Scientist: The target is a DUF2316 family protein from Lactobacillaceae, with this sequence: MSLNPTERVNTIRELNENFQLLDWPVEKVAEALQTSPKHLEDVLQLKTAFIEEPWILKNFLEKQLLVEGKKPVAFSKLTGDPSQYWFLNQSRIEAGRLAK

The starting design is a 93-residue minibinder: SKQEVLDHAKNILGNLQEFIDKAKARGDSRAYEIAKNAYDDLNTLYKNGELIEPTAKAKVEEIKRKVSAYPKTPWVDAVVFLMDAQIREIEEQ

A model of the two together, with the target as the first chain:
């Protein structure tokens, strides 16, 4: 969760690589996550007020990639079960929706 | 827009309140103190209209610096993440 400048750059790259690998129009991903394309782009750049949103986006991308028979790009920092962090809102993560 | 900065800050304050509530429920006084201080500092800037002033970025960076002075833990880093998010929102305006 803590991201020094290098970890931040790597996480942004990893999110964007998985997003590109899925190869859906941005509008389709945004609709599935019940958010706007602008906000989805913000989460892809880690520009979100909700610390859970990178986890939500990661979970969505990995799930959809596996459904399509594609191999997700591994994450270096968003790893393990998010329930390990008491300060994360697990209900928000389980709901799987991004902010509007 | 200036309203987007304020809306973003309001979301961050809501998340800091969640951190405060969870720290209190766990009896973690250190976590409570850190989250509460960050909340109070940001809320003061929010209520005083300072988040849309030219000095806003520097003031949120000061909050980040205070939080960063605590020993590094995943949840301290979560508060730093939120301060960084607010700084970046200000930069986009």
């Amino acid at each position: 969760m803590s991201l020094n400048p290098t970890e931040r750059v790597n996480t942004i790259r990893e999110l964007n690589e998985n997003f590109q690998l899925l190869d859906w129009p941005v509008e389709k991903v945004a609709e599935a996550l019940q958010t706007s394309p602008k906000h989805l782009e913000d989460v892809l750049q880690l520009k979100t007020a909700f610390i859970e949103e990178p986890w939500i986006l990661k979970n969505f991308l990995e799930k959809q990639l596996l459904v399509e028979g594609k191999k997700p790009v591994a994450f270096s920092k968003l790893t393990g079960d998010p329930s390990q962090y008491w300060f994360l809102n697990q209900s928000r993560i389980e709901a799987g929706r991004l902010a509007k | 827009s200036k309203q987007e900065v304020l809306d973003h800050a309001k979301n961050i304050l809501g998340n800091l309140q969640e951190f405060i509530d969870k720290a209190k429920a766990r009896g973690d006084s250190r976590a409570y103190e850190i989250a509460k201080n960050a909340y109070d500092d940001l809320n003061t800037l929010y209520k005083n209209g300072e988040l849309i002033e030219p000095t806003a970025k520097a003031k949120v960076e000061e909050i980040k610096r205070k939080v960063s002075a605590y020993p590094k833990t995943p949840w301290v880093d979560a508060v730093v993440f939120l301060m960084d998010a607010q700084i970046r929102e200000i930069e986009e305006q």

How does it sit on the target?

Colleague: Mainly through helices 1 and 4, which lie against target loops. Binder H8, N11, I12, N15, F81 and L82 cover the target stretch from T48 to I51. Binder F19, K22, W75 and their neighbours surround target W86 and F87, while the end of helix 4 meets a charged patch. All structures and binding outcomes here are predictions from a modelled interface, not measurements.

Scientist: The first step makes two binder replacements, K72->I and F81->H. K72 hydrogen-bonds to target S2, and F81 rests against target T48 and I51. Would this set the binder back?

Colleague: No, predicted binding stands still, and the pair is not kept. I72 has no steady contact, while H81 touches target L46 and I51 and hydrogen-bonds to the T48 backbone. Gains and losses may cancel.

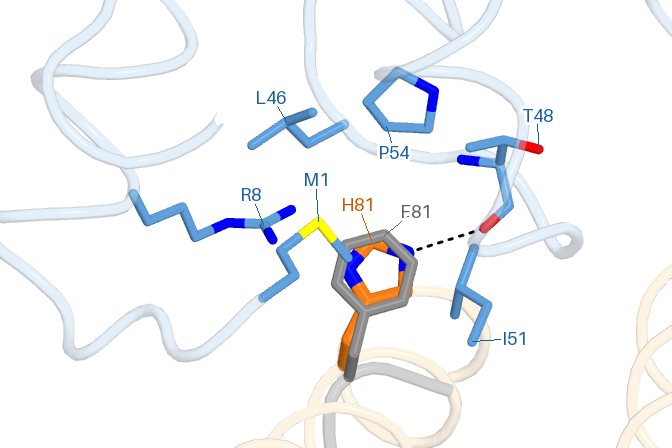
F81->H near target L46, T48 and I51, with the old side chain gray, the new one orange and target residues blue. Here and below, any dashes link polar atoms that lie close in one sampled model; only those that persist from model to model count as bonds in the text.

Scientist: Binder E18 hydrogen-bonds to target N89 and forms a salt bridge with R92, despite nearby E52. Binder P74 lies against target Y85 and F87. Is binding better with E18->S and P74->L?

Colleague: No, it is predicted to be far worse. L74 keeps proline's partners, but S18 has none, and binder F19 loses target F87. Either the lost polar links or the loss of proline's rigidity could be responsible.

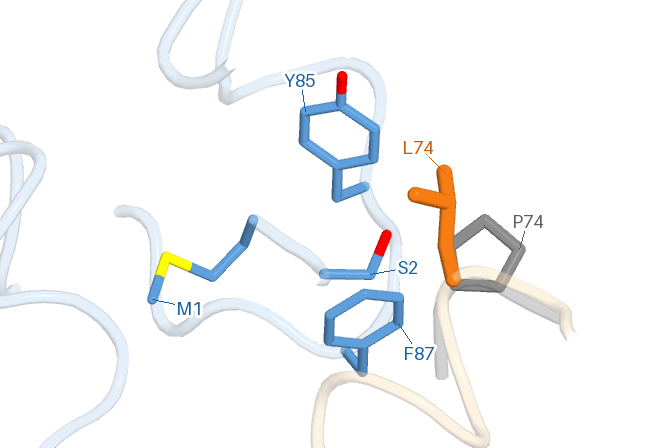
P74->L beside target Y85 and F87.

Scientist: Binder A78, in helix 4, touches target F87. How does A78->I affect the favourability of binding?

Colleague: It drops sharply in the prediction. I78 reaches target I51 as well as F87, but binder K72 and D77 lose their hydrogen bonds to target S2, and binder P74 leaves target Y85. The branched side chain probably wedges apart surfaces that alanine lets meet.

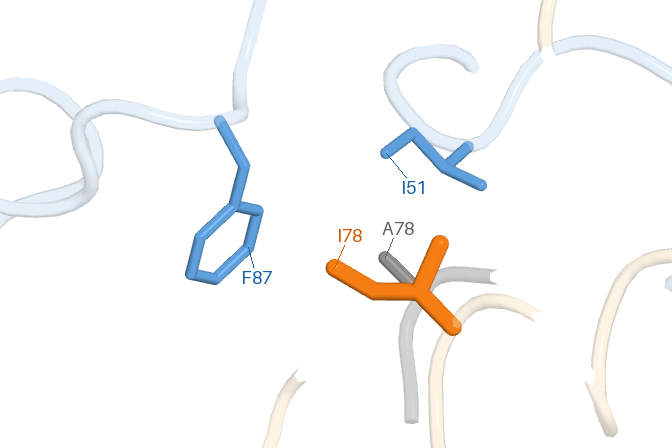
A78->I with target I51 and F87.

Scientist: In the same helix, W75 lies against target W86 and F87. True or false: the W75->F variant binds less tightly than the best design so far.

Colleague: False; it is predicted to bind far more tightly, and becomes the best design so far. F75 keeps both aromatic partners, and binder F81 gains target M1. The smaller ring may let the helix settle more comfortably.

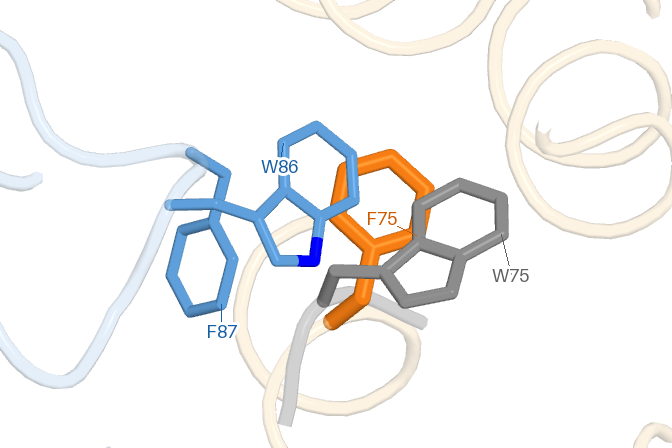
W75->F beside target W86 and F87.

Scientist: Binder N15 hydrogen-bonds to the backbone of target A49 and touches F50, while binder A85 touches target K47. After N15->F and A85->Y, does binding go down?

Colleague: Yes, computed binding goes down. F15 contacts target A49 and F50 without the hydrogen bond, and Y85 spans target K47 to A49. Binder H8, N11 and I12 lose their contacts with that loop, suggesting that one or both rings crowd helix 1 away.

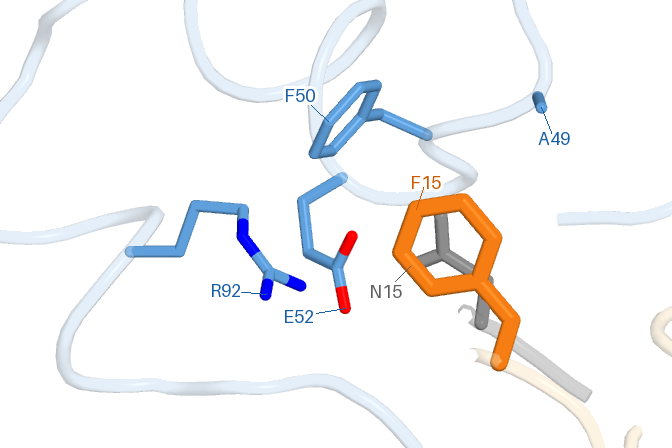
N15->F near target A49, F50 and R92.

Scientist: Binder K72 still hydrogen-bonds to target S2, and F75 meets target W86 and F87. Would K72->Q with F75->M be a step backward?

Colleague: No, the prediction hardly moves, so K72 and F75 stay. Q72 makes no lasting contact, while M75 keeps both aromatic partners. Flexible, hydrophobic methionine seems able to stand in for the ring here, and the lysine's hydrogen bond looks dispensable.

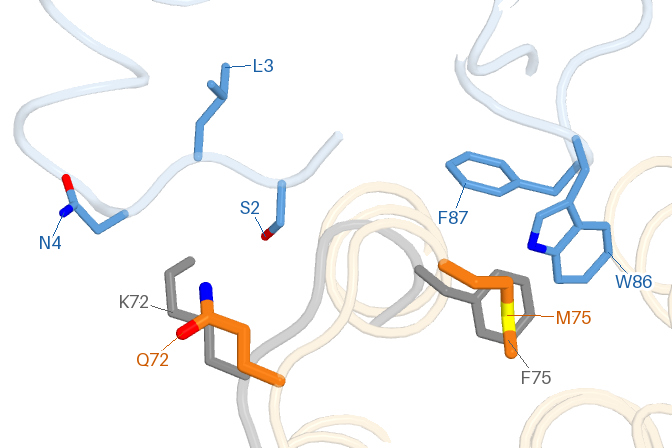
F75->M and K72->Q with target S2, W86 and F87.

Scientist: Binder N11 leans on target F50, and binder L82 on target A49. Does the design bind better with N11->S and L82->V?

Colleague: No, predicted binding is about the same, and neither is kept. S11 only grazes target A49 and F50, and V82 scarcely reaches A49. The original contacts apparently contribute little.

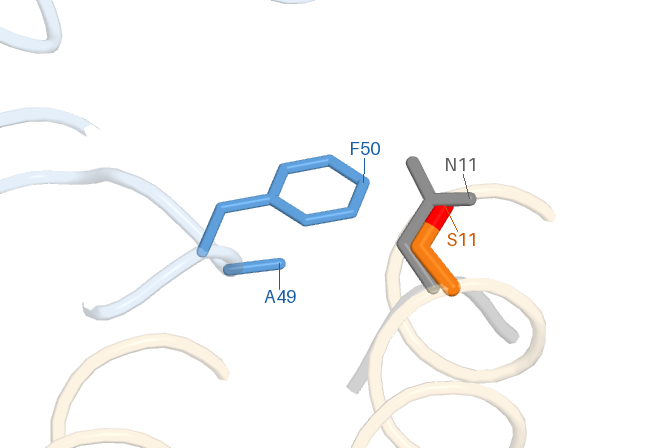
N11->S beside target A49 and F50.

Scientist: Binder I12 touches target A49, and binder E89 sits near target D42, another negative charge. What do I12->S and E89->K do to the favourability of binding?

Colleague: It goes up in the model, making this the best design so far. S12 just brushes target A49. K89 forms a salt bridge with target D42, although target K38 is close, and binder E92 gains a bridge to that lysine. Turning repulsion into attraction is a likely explanation, but neither replacement is tested alone.

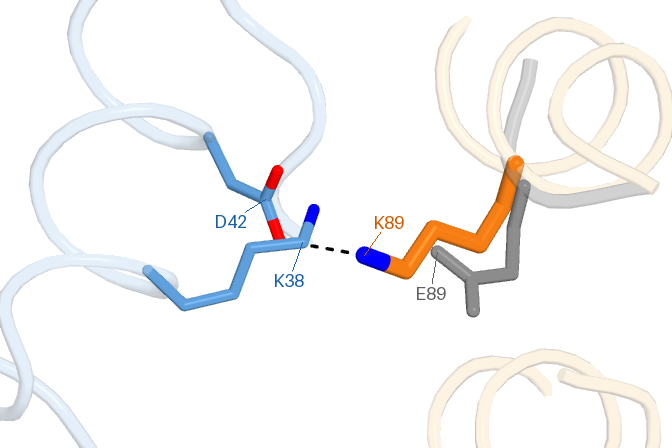
E89->K with target K38 and D42.

Scientist: In helix 1, H8 contacts target T48 and A49, and N11 contacts target F50. True or false: H8->Q with N11->W binds less tightly than the best design so far.

Colleague: True, it is predicted to bind far less tightly. Q8 touches target A49 and hydrogen-bonds to the target K47 backbone, while W11 spreads across target H39, A49, F50 and A99. However, binder N15 and R88 lose hydrogen bonds to target R92 and Q45, respectively. Tryptophan's bulk may disturb the fit, though glutamine could share the blame.

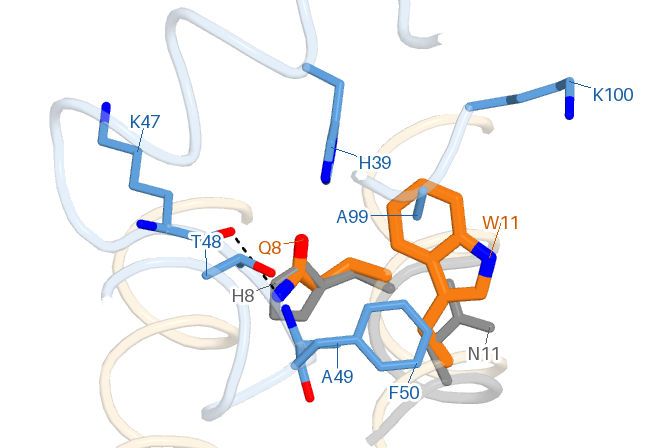
N11->W and H8->Q among target H39, K47, A49, F50 and A99.

Scientist: Binder K2 has no steady partner, and binder F19 rests on target F87. Does binding fall after K2->E and F19->W?

Colleague: No, it is expected to stay level, and the pair is left behind. E2 likewise has no partner. W19 adds contact with target I51 and a hydrogen bond to the F87 backbone, but binder N15 and E18 lose their polar links to target R92. That may be an even trade.

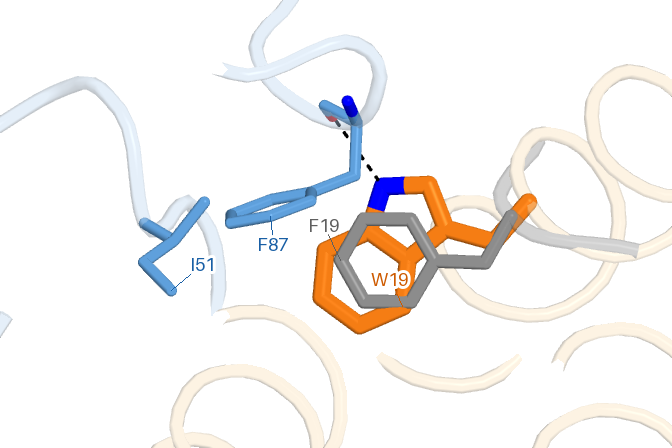
F19->W beside target I51 and F87.

Scientist: Binder A31, in helix 2, touches target W86. Would A31->S be a setback?

Colleague: No, modelled binding holds steady, and alanine stays. Serine still touches target W86, probably because it is similarly small. Binder D77 loses its hydrogen bond to target S2, while it and binder V80 pick up target L3.

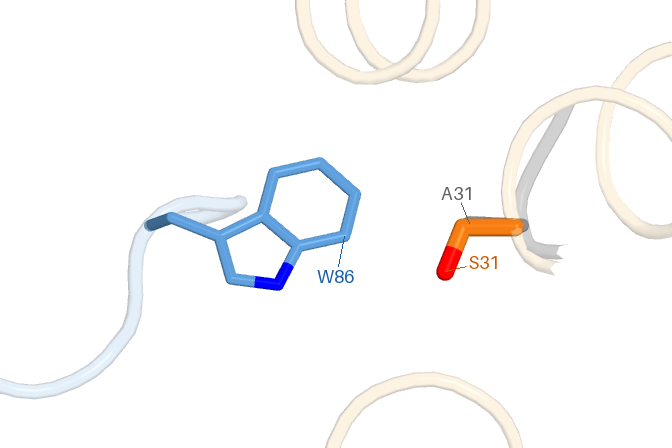
A31->S next to target W86.

Scientist: Binder R88 touches target Q45 and K47 and hydrogen-bonds to the Q45 backbone, but lies near the target's positive R8. Is binding better with R88->K?

Colleague: No, it is computed to be about the same, so lysine is not adopted. K88 retains only the contact with target K47. Losing the hydrogen bond may be offset by less repulsion.

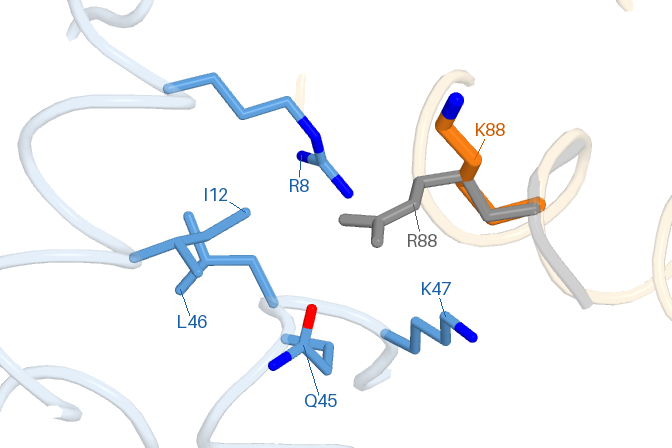
R88->K near target R8, Q45 and K47.

Scientist: Binder F75 sits against target W86 and F87, while binder D84 only grazes target R8. How does the favourability of binding respond to F75->M with D84->Y?

Colleague: It is predicted to go down. M75 keeps both partners and Y84 lies against target R8, but hydrogen bonds from binder N15 to target R92 and binder D77 to target S2 disappear. Since methionine is tolerated in the earlier pairing, suspicion falls on swapping an acid for a bulky ring beside arginine, though the backgrounds differ.

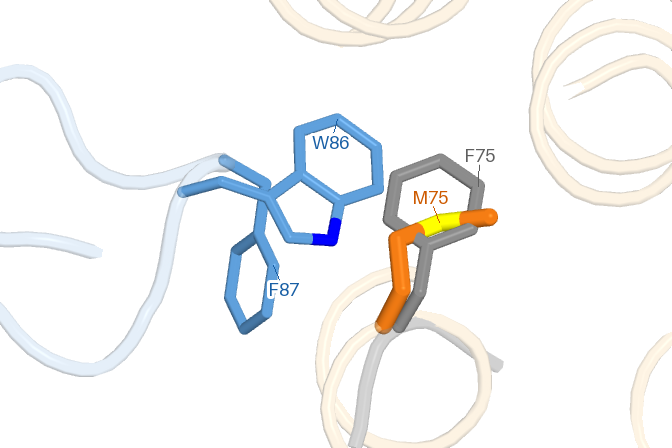
F75->M with target W86 and F87.

Scientist: R88->E reverses the binder charge near target R8, where arginine contacts target Q45 and K47. True or false: this binds less tightly than the best design so far.

Colleague: False; predicted binding is roughly equal, and glutamate is not adopted. E88 touches target K47 but forms no salt bridge with target R8. Charge at this position seems to matter little.

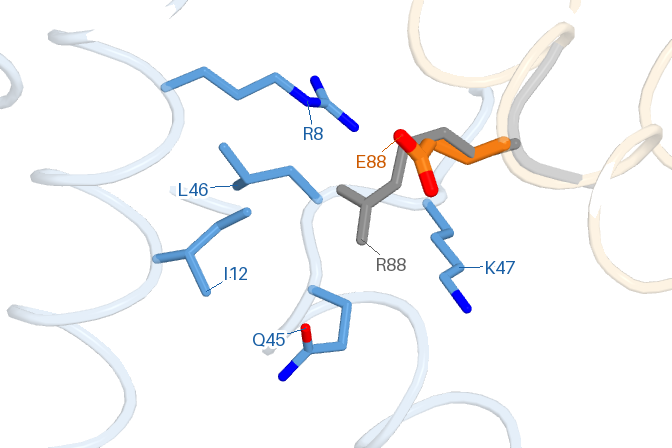
R88->E near target R8, Q45 and K47.

Scientist: The binder's own K47, in helix 2, has no steady target contact, and binder R88 still meets target Q45 and K47 near R8. Does binding weaken with K47->Q and R88->G?

Colleague: No, predicted binding strengthens instead, giving a new best design so far. Binder Q47 has no steady contact either, and G88 hardly reaches target K47. Binder D84 now rests against target R8, while binder K22 loses target F87. Removing the side chain at 88 may make room for the target arginine, which would fit the lack of gain from lysine or glutamate. The contacts don't settle it, and Q47 may contribute.

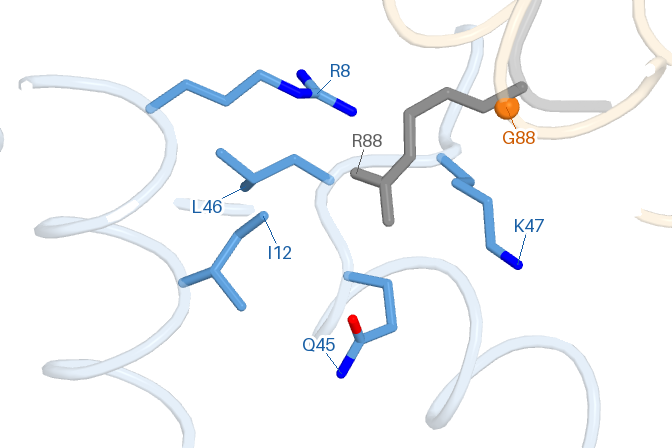
R88->G near target R8, Q45 and K47.

Scientist: Binder A23 lightly brushes target W86, and binder A85 touches target K47. Would A23->S with A85->E be a step backward?

Colleague: Yes, predicted binding worsens. S23 settles against target W86 and E85 forms a salt bridge with target R8. However, binder F81 loses target L46 and P54, and binder K72 loses a bridge to target E7. As with tyrosine, a larger residue at 85 may upset nearby packing, although both come with a second replacement.

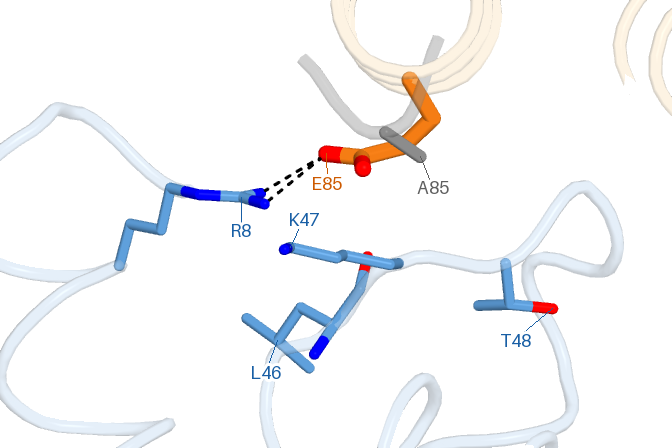
A85->E among target R8, L46, K47 and T48.

Scientist: Which design is best overall?

Colleague: The one carrying I12->S, K47->Q, W75->F, R88->G and E89->K. It is predicted to bind far better than the start, with a confidently modelled interface. Its sequence is: SKQEVLDHAKNSLGNLQEFIDKAKARGDSRAYEIAKNAYDDLNTLYQNGELIEPTAKAKVEEIKRKVSAYPKTPFVDAVVFLMDAQIGKIEEQ

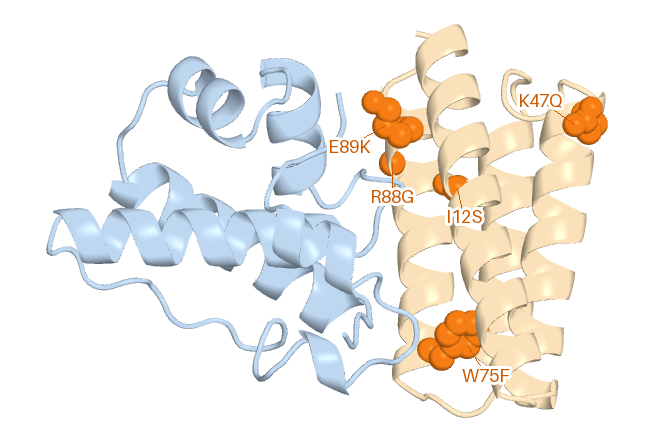
The whole final complex, with the target pale blue, the binder pale orange and side chains that differ from the start as orange spheres.

Scientist: What does this target want from a binder?

Colleague: The predictions favor a close hydrophobic fit around target W86 and F87, supplied by binder F19, P74, F75 and A78. The clearest lessons, each from a lone replacement, are phenylalanine over tryptophan at 75 and alanine over isoleucine at 78. Alongside, binder F81 covers target M1, L46, T48, I51 and P54.

Paired replacements give less certain guidance. They favor keeping binder N15 for its hydrogen bond to the target A49 backbone, an acid at binder 18 facing target R92, and a positive charge at binder 89 facing target D42. Small residues suit binder 85 and 88, and position 88 needs no charge.

Avoid bulk at binder 78, and be wary of it at 11, 15, 84 and 85. Designs with larger side chains there gain local contacts but lose others across the interface, and are predicted to bind less well.